Designing a minibinder against a PE domain-containing protein

The target is a PE domain-containing protein from Actinomycetes, possibly one domain of it: MVQEVRADYTDLARLAQDILEAADGVTNALRTARDAFTLPVSAFGNSSVGSSVHYAHEQTTETGGVTVERLVEVLEGDVDRVYRVAFAYRKADLEAAEDTCRNAPRGGPQPC

The starting binder, our first template, is: HLSASEEIVERFEIAADAIDEAKANLRKIRSLRIRAIRVLAKMPDLPEEEEEEDGDMPSKDEVIEYLQEDADLIAEILAAN

The two are predicted to dock like this:
Amino acid sequence: MVQEVRADYTDLARLAQDILEAADGVTNALRTARDAFTLPVSAFGNSSVGSSVHYAHEQTTETGGVTVERLVEVLEGDVDRVYRVAFAYRKADLEAAEDTCRNAPRGGPQPC
Amino acid sequence: HLSASEEIVERFEIAADAIDEAKANLRKIRSLRIRAIRVLAKMPDLPEEEEEEDGDMPSKDEVIEYLQEDADLIAEILAAN
Repeated sequence: MVQEVRADYTDLARLAQDILEAADGVTNALRTARDAFTLPVSAFGNSSVGSSVHYAHEQTTETGGVTVERLVEVLEGDVDRVYRVAFAYRKADLEAAEDTCRNAPRGGPQPC
Repeated sequence: HLSASEEIVERFEIAADAIDEAKANLRKIRSLRIRAIRVLAKMPDLPEEEEEEDGDMPSKDEVIEYLQEDADLIAEILAAN
């Protein structure tokens, strides 16, 4: 049981790290898309119509970027929860090892 | 001008490729969450002593619920796009 718990919480920590890396991939990809959608004013011409279209495009792009950032925050929230559970199991394992160390025979190798 | 039009087309192609990459990463995150649920489901419950020391610690079942809800949300996002 203790060895299986140790392996399982290590697996949880690895999965949490993999999720974090993939969430960073989402963040980077969506920021690349947002930057590509950000057009200079010159792409819309120098007329008052062009300026109005540019403003509307900027507002649409900004709104999409904020929505993306909020999605990524949700995706990353679960990583913290998984890490905290993994740490709790690791802490329980270490406390069991300390109890074993306290009871270890005198003069022999310490399990610590 | 042609170069301005070509720049706009190129920018939309870059954005489309980036959106495809984001979708691939979302599929990976969903798969990883499902795997984490399977690992958690097999683990024993935390000792009561450990839960009391960390009063804001979510239970195993609560973490599984969060992971499942977010995996379902990702699946809905992918189906809509």

Every structure and effect described here is a prediction, and none rests on a binding measurement.

What does I77->W, in the binder's third helix, do?

Prediction: Binding is essentially unchanged. The isoleucine rests against target L71, whereas the tryptophan finds no lasting partner. The larger ring adds no packing, and the lost contact seems to cost little. The template keeps I77.

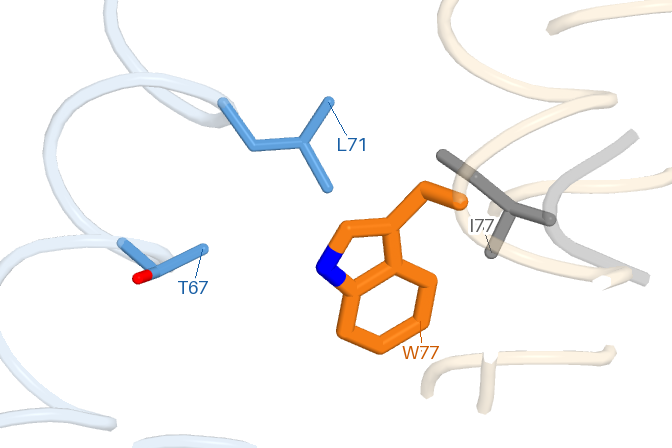
I77->W near target T67 and L71, with the old side chain in gray, the new one in orange and target residues in blue. Dashes in these pictures mark polar contacts in a single prediction; some don't hold up in repeat predictions, and the text doesn't count them.

What happens with L32->N/M43->L, in the first helix and the loop after it?

Prediction: This mutant is expected to be a weaker binder. At position 32, the polar asparagine keeps target I19 and trades D18 for L15. In the loop, methionine reaches target D8, Y9, L12 and Y89, but the shorter, branched leucine misses Y9 and L12. Either change could be responsible, and neither is kept.

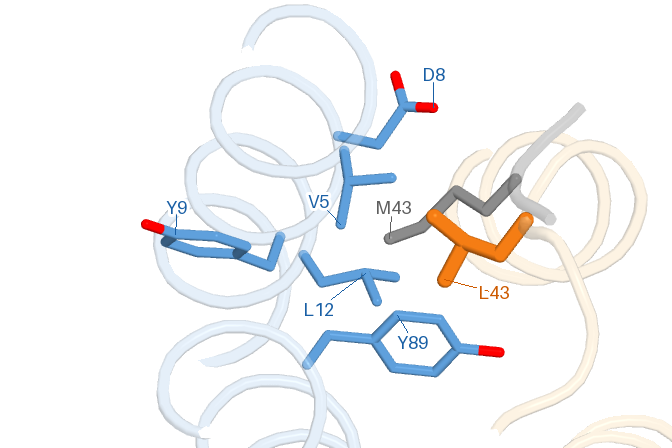
M43->L beside target V5, D8, Y9, L12 and Y89.

How does E10->S/E50->I, in the first and second helices, fare?

Prediction: Predicted binding is improved, and this becomes the template. Position 10 has no steady contact before or after. Binder E50 lies against target K91 but close to the like charge of E95; isoleucine removes that charge and packs against A88, K91 and A92. Binder D54 also gains a salt bridge to target R84. Nonpolar packing at 50 is a plausible explanation, although the changes are not tested separately.

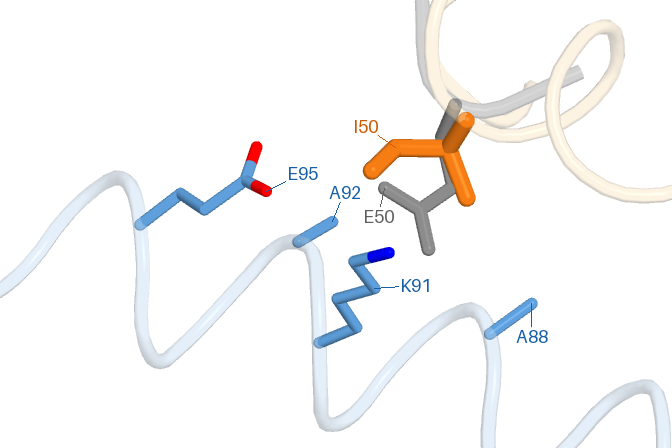
E50->I with target A88, K91, A92 and E95.

What about V39->Y, near the end of the first helix?

Prediction: The mutant is predicted to bind worse, so valine stays. Tyrosine retains valine's contacts with target D8 and L12, adds D11 and L15, and hydrogen-bonds to D11. These contacts do not explain the loss, though the bulky ring may be awkward to accommodate.

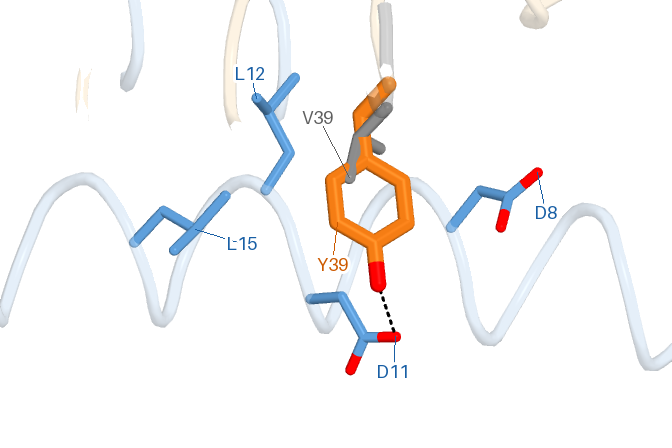
V39->Y alongside target D8, D11, L12 and L15.

What follows from putting a charge in the loop with M43->K?

Prediction: Predicted binding is reduced. Lysine forms a salt bridge and a backbone hydrogen bond with target D8 and still touches L12 and Y89. However, it loses Y9, and binder V39 loses target D8. In this template, the new polar bonds apparently do not make up for methionine's packing, and M43 remains.

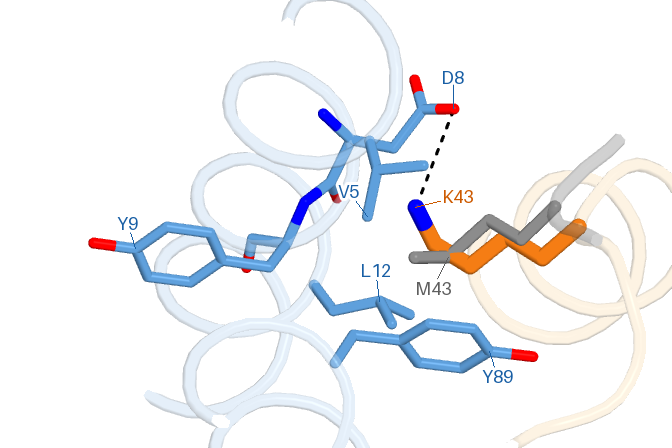
M43->K among target V5, D8, Y9, L12 and Y89.

Does I19->F/M57->I make a difference?

Prediction: Hardly any, and the template stands. In the first helix, I19 only grazes target A33, while phenylalanine reaches L30, A33 and F37. In the loop before the third helix, M57 covers target R84, V85 and A88, while isoleucine retains only A88. A gain at one site may offset a loss at the other.

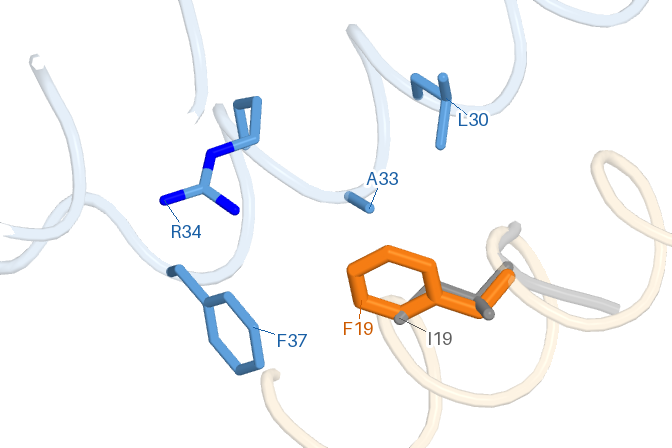
I19->F near target L30, A33, R34 and F37.

How does V39->L/M57->Q compare with the template?

Prediction: Predicted binding is about the same, and neither change is adopted. Leucine adds target D11 to valine's contacts with D8 and L12. The polar glutamine only brushes target R84, V85 and A88, where methionine sits snugly, so close packing at 57 may be dispensable here.

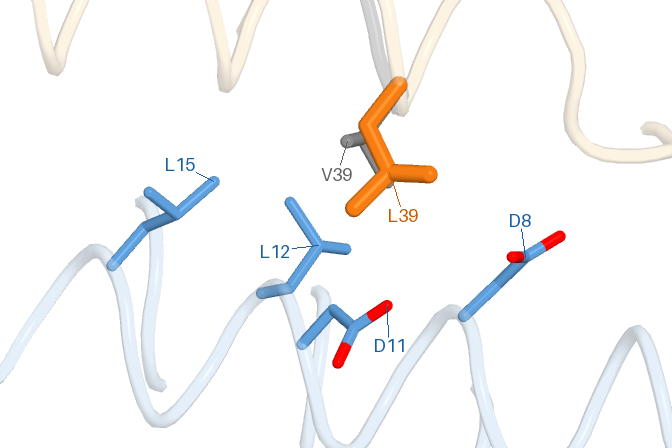
V39->L next to target D8, D11, L12 and L15.

What is the effect of F12->V/L40->I, both in the first helix?

Prediction: A weaker binder is expected, and the mutant is dropped. Binder F12 meets target F37, which the small valine cannot reach. Position 40 touches target L12 with either side chain. Lost aromatic packing is a likely cause, but isoleucine's different branching could also matter.

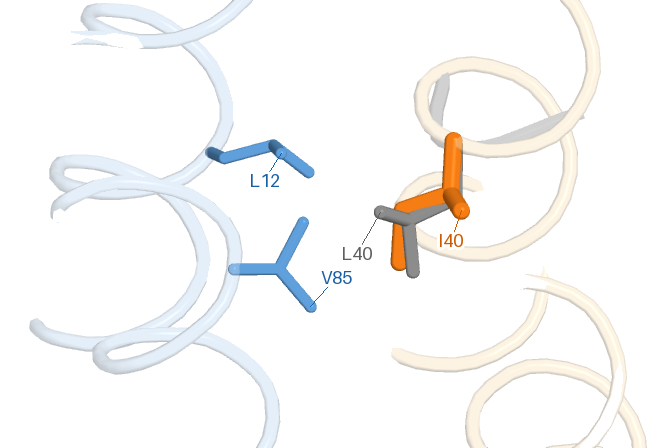
L40->I with target L12 and V85.

And if the first helix takes two rings, with A22->Y/L32->F?

Prediction: Binding is effectively unchanged. Tyrosine extends alanine's contact with target L30 to V26 and V68. Phenylalanine keeps leucine's contacts with target D18 and I19 and adds L15. There seems to be room for both, but the broader contact brings no clear benefit, and the template is retained.

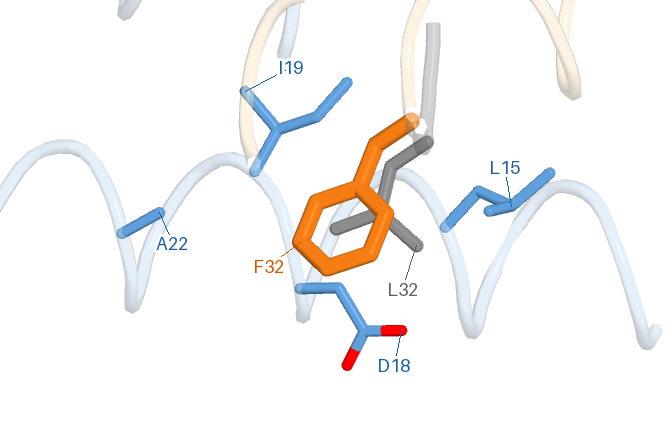
L32->F against target L15, D18, I19 and A22.

Where does M43->R/E49->H leave us?

Prediction: The mutant is level with the template and is not carried forward. Arginine keeps target D8 and Y89, gives up Y9 and L12, and forms a salt bridge with D93. In the second helix, histidine replaces E49's like-charge encounter with target E95 by a hydrogen bond. Better electrostatics may balance the poorer packing.

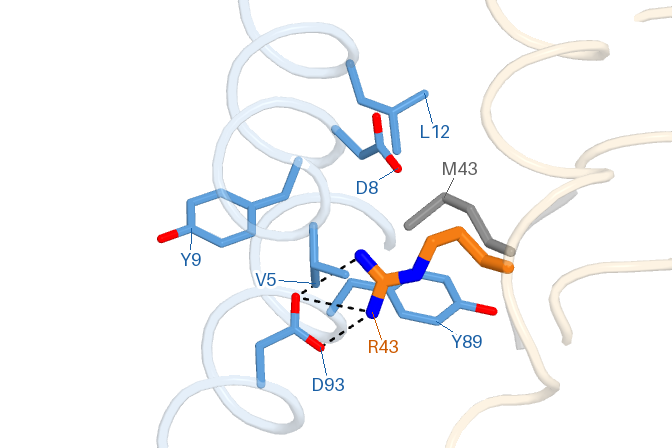
M43->R with target V5, D8, Y9, L12, Y89 and D93.

What of P44->T/D54->W, in the loops flanking the second helix?

Prediction: This pair is predicted to bind worse and is set aside. Threonine preserves the backbone hydrogen bond to target Y89 but loses proline's contact with V5. Tryptophan exchanges the salt bridge to target R84 for packing on F87, A88 and K91. Meanwhile binder I50 loses target A88 and K91, suggesting that the ring competes for the same surface.

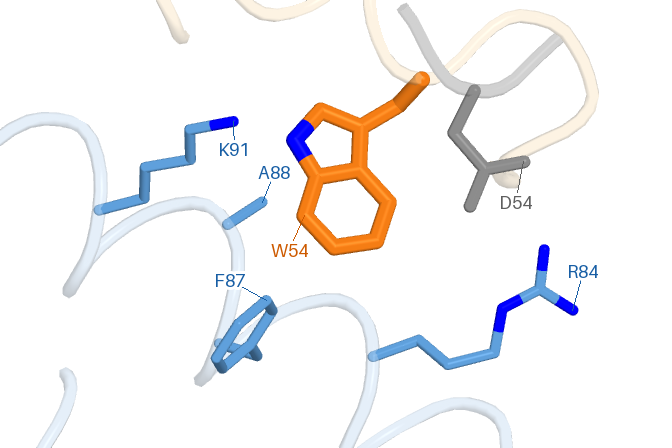
D54->W near target R84, F87, A88 and K91.

How does the binder respond to L46->Q/D70->E?

Prediction: Its predicted binding is reduced, so both changes are discarded. In the loop, L46 lies against target A88 and Y89; glutamine keeps Y89 and gains a backbone hydrogen bond there, but loses A88. In the third helix, either acid at 70 touches target V74 and sits near the like charge of D78. The loss of a nonpolar side chain at 46 may matter, though it is not isolated.

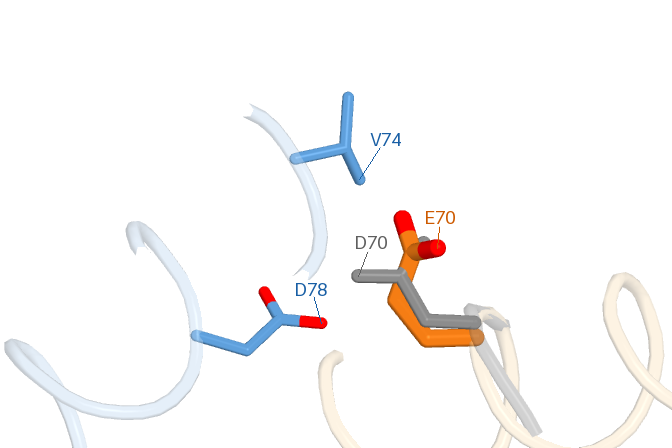
D70->E beside target V74 and D78.

What comes of M43->W/E53->Y?

Prediction: The mutant is expected to be a much weaker binder, and the template stays. Tryptophan keeps all of methionine's partners and adds target A7, but binder V39 loses target D8 and binder P47 loses target A92. In the second helix, tyrosine removes the like charge near target E95 but also the salt bridge to K91, which it scarcely touches. A crowded loop and the missing bridge could both contribute.

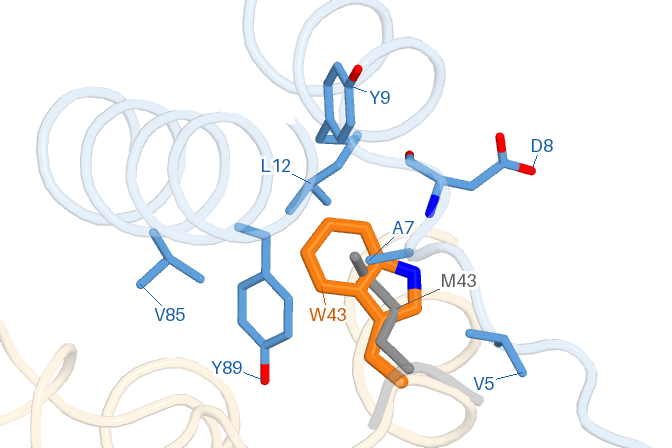
M43->W amid target V5, A7, D8, Y9, L12, V85 and Y89.

What happens when M43->K/M57->Q replaces both loop methionines?

Prediction: Predicted binding is reduced, and the methionines stay. Lysine again loses target Y9, this time without a salt bridge to D8. Glutamine keeps target A88 but loses R84 and V85. Since M43->K alone already does worse in this template, the glutamine need not be to blame.

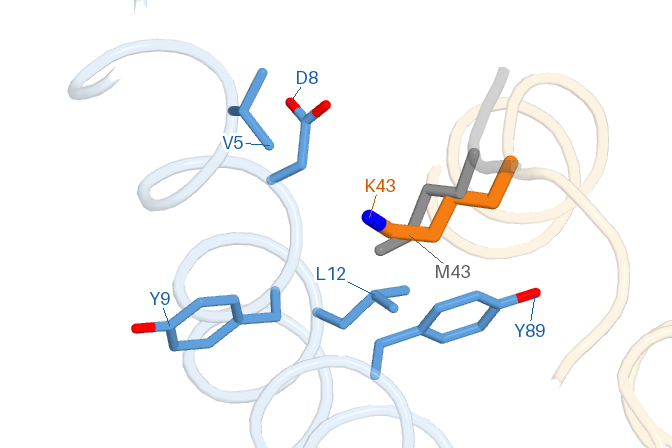
M43->K with target V5, D8, Y9, L12 and Y89.

What if one first-helix side chain grows and another shrinks, in A15->V/I29->A?

Prediction: The mutant is predicted to bind better and becomes the template. Valine adds target A36 to alanine's contacts with A33 and F37. Binder I29 lies against target A22, A23 and L75, while alanine only skims A22. Binder R33 gains target I19, and binder R11 loses several contacts. Perhaps the helix settles more comfortably, but neither change can be credited alone.

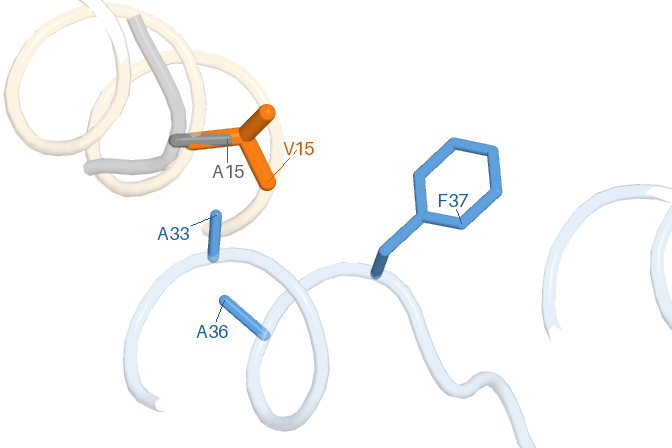
A15->V facing target A33, A36 and F37.

What does returning to two starting residues, with A29->I/I50->E, do?

Prediction: A weaker binder is expected, so A29 and I50 remain. Isoleucine at 29 recovers target A22, A23 and L75. Glutamate at 50 keeps target A92, loses A88 and K91, and brings a negative charge back near E95. This fits a preference for nonpolar packing at 50, though either reversal could account for the loss.

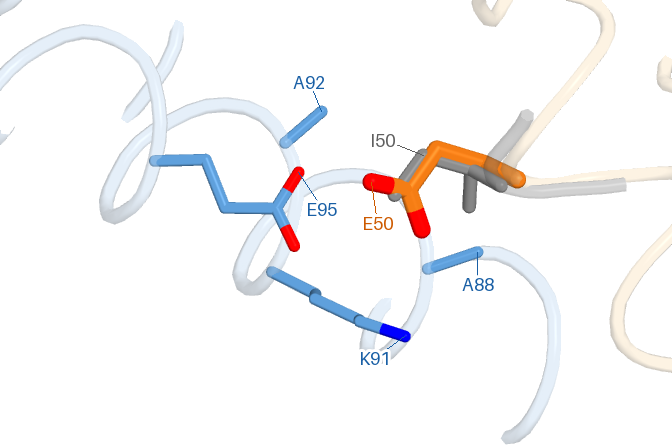
I50->E near target A88, K91, A92 and E95.

How does V39->L fare on its own?

Prediction: Binding is practically unchanged, and valine is kept. Leucine again adds target D11 to D8 and L12. Position 39 seems to tolerate a slightly larger aliphatic side chain, in contrast to tyrosine.

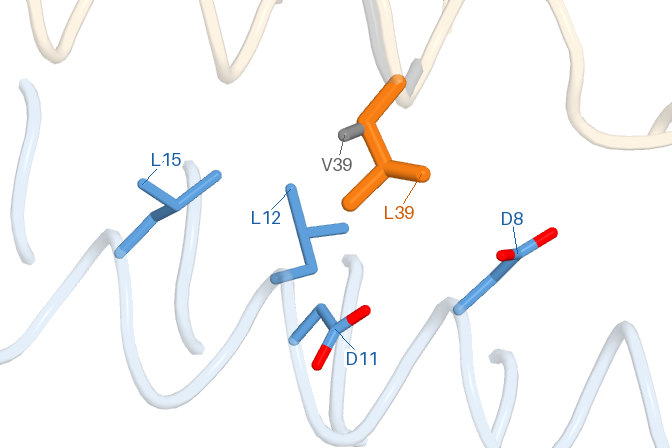
V39->L with target D8, D11, L12 and L15.

What is the result of R33->L, in the first helix?

Prediction: Predicted binding is improved, giving a new template. Arginine touches target I19, L75 and D78, with a hydrogen bond to the L75 backbone and a salt bridge to D78. Leucine keeps only packing against D78. Elsewhere, binder I8, L26 and A29 gain target V49, L71 and L75, respectively, while binder V15 loses target A36. The shorter side chain may let the helix fit more closely and avoid the cost of partly burying a charge.

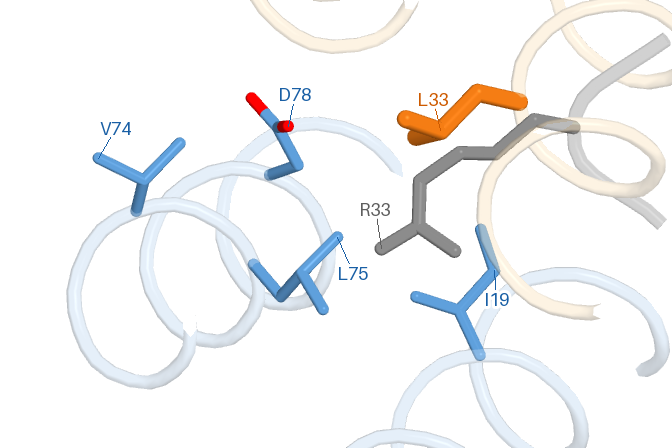
R33->L beside target I19, V74, L75 and D78.

What does M43->K do in this template?

Prediction: Predicted binding is about the same, and methionine stays. As before, lysine loses target Y9, keeps L12 and Y89, and forms a salt bridge with D8. These contacts do not explain why the earlier penalty is absent; the effect seems to depend on the rest of the binder.

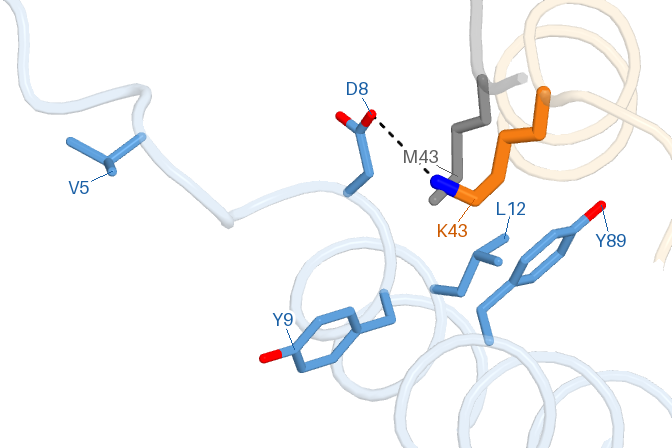
M43->K surrounded by target V5, D8, Y9, L12 and Y89.

The best design carries E10->S/A15->V/I29->A/R33->L/E50->I. It is predicted to bind far better than the start, with a confidently modelled interface: HLSASEEIVSRFEIVADAIDEAKANLRKARSLLIRAIRVLAKMPDLPEEIEEEDGDMPSKDEVIEYLQEDADLIAEILAAN

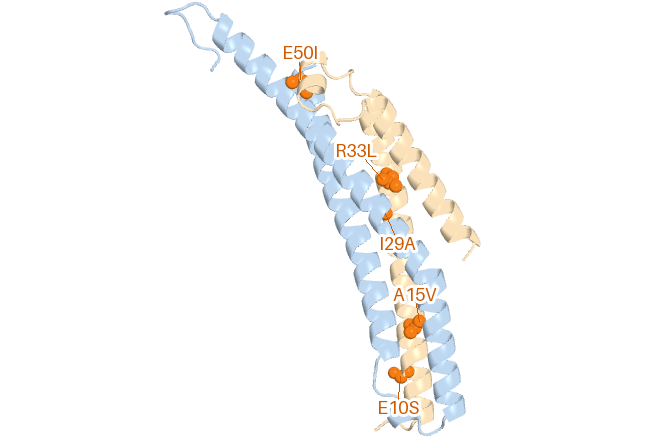
The final complex, with the target in pale blue, the binder in pale orange and side chains that differ from the start as orange spheres.

So what does this target want from a binder? The predictions favor mostly nonpolar side chains of well-matched size along its helices. In the binder's first helix, they favor F12 near target V53, V15 against target A33 and F37 together with a small A29 near target L75, and leucine over arginine at 33. Position 39 takes valine or leucine against target D8 and L12.

In the binder's following loop, M43 spans target D8, Y9, L12 and Y89, supported by P44 and L46, and no replacement tried does better. Position 50 appears to suit a nonpolar residue against target A88, K91 and A92, while binder E53 and D54 pair with target K91 and R84. In the third helix, binder V63, L67 and I77 cover target V85, V82 and L71.

The predictions argue against tyrosine at 39 and, less certainly because the changes come in pairs, against tryptophan at 43 or 54, a small residue at 12 and an acid at 50. Extra contacts or a salt bridge do not by themselves promise better predicted binding.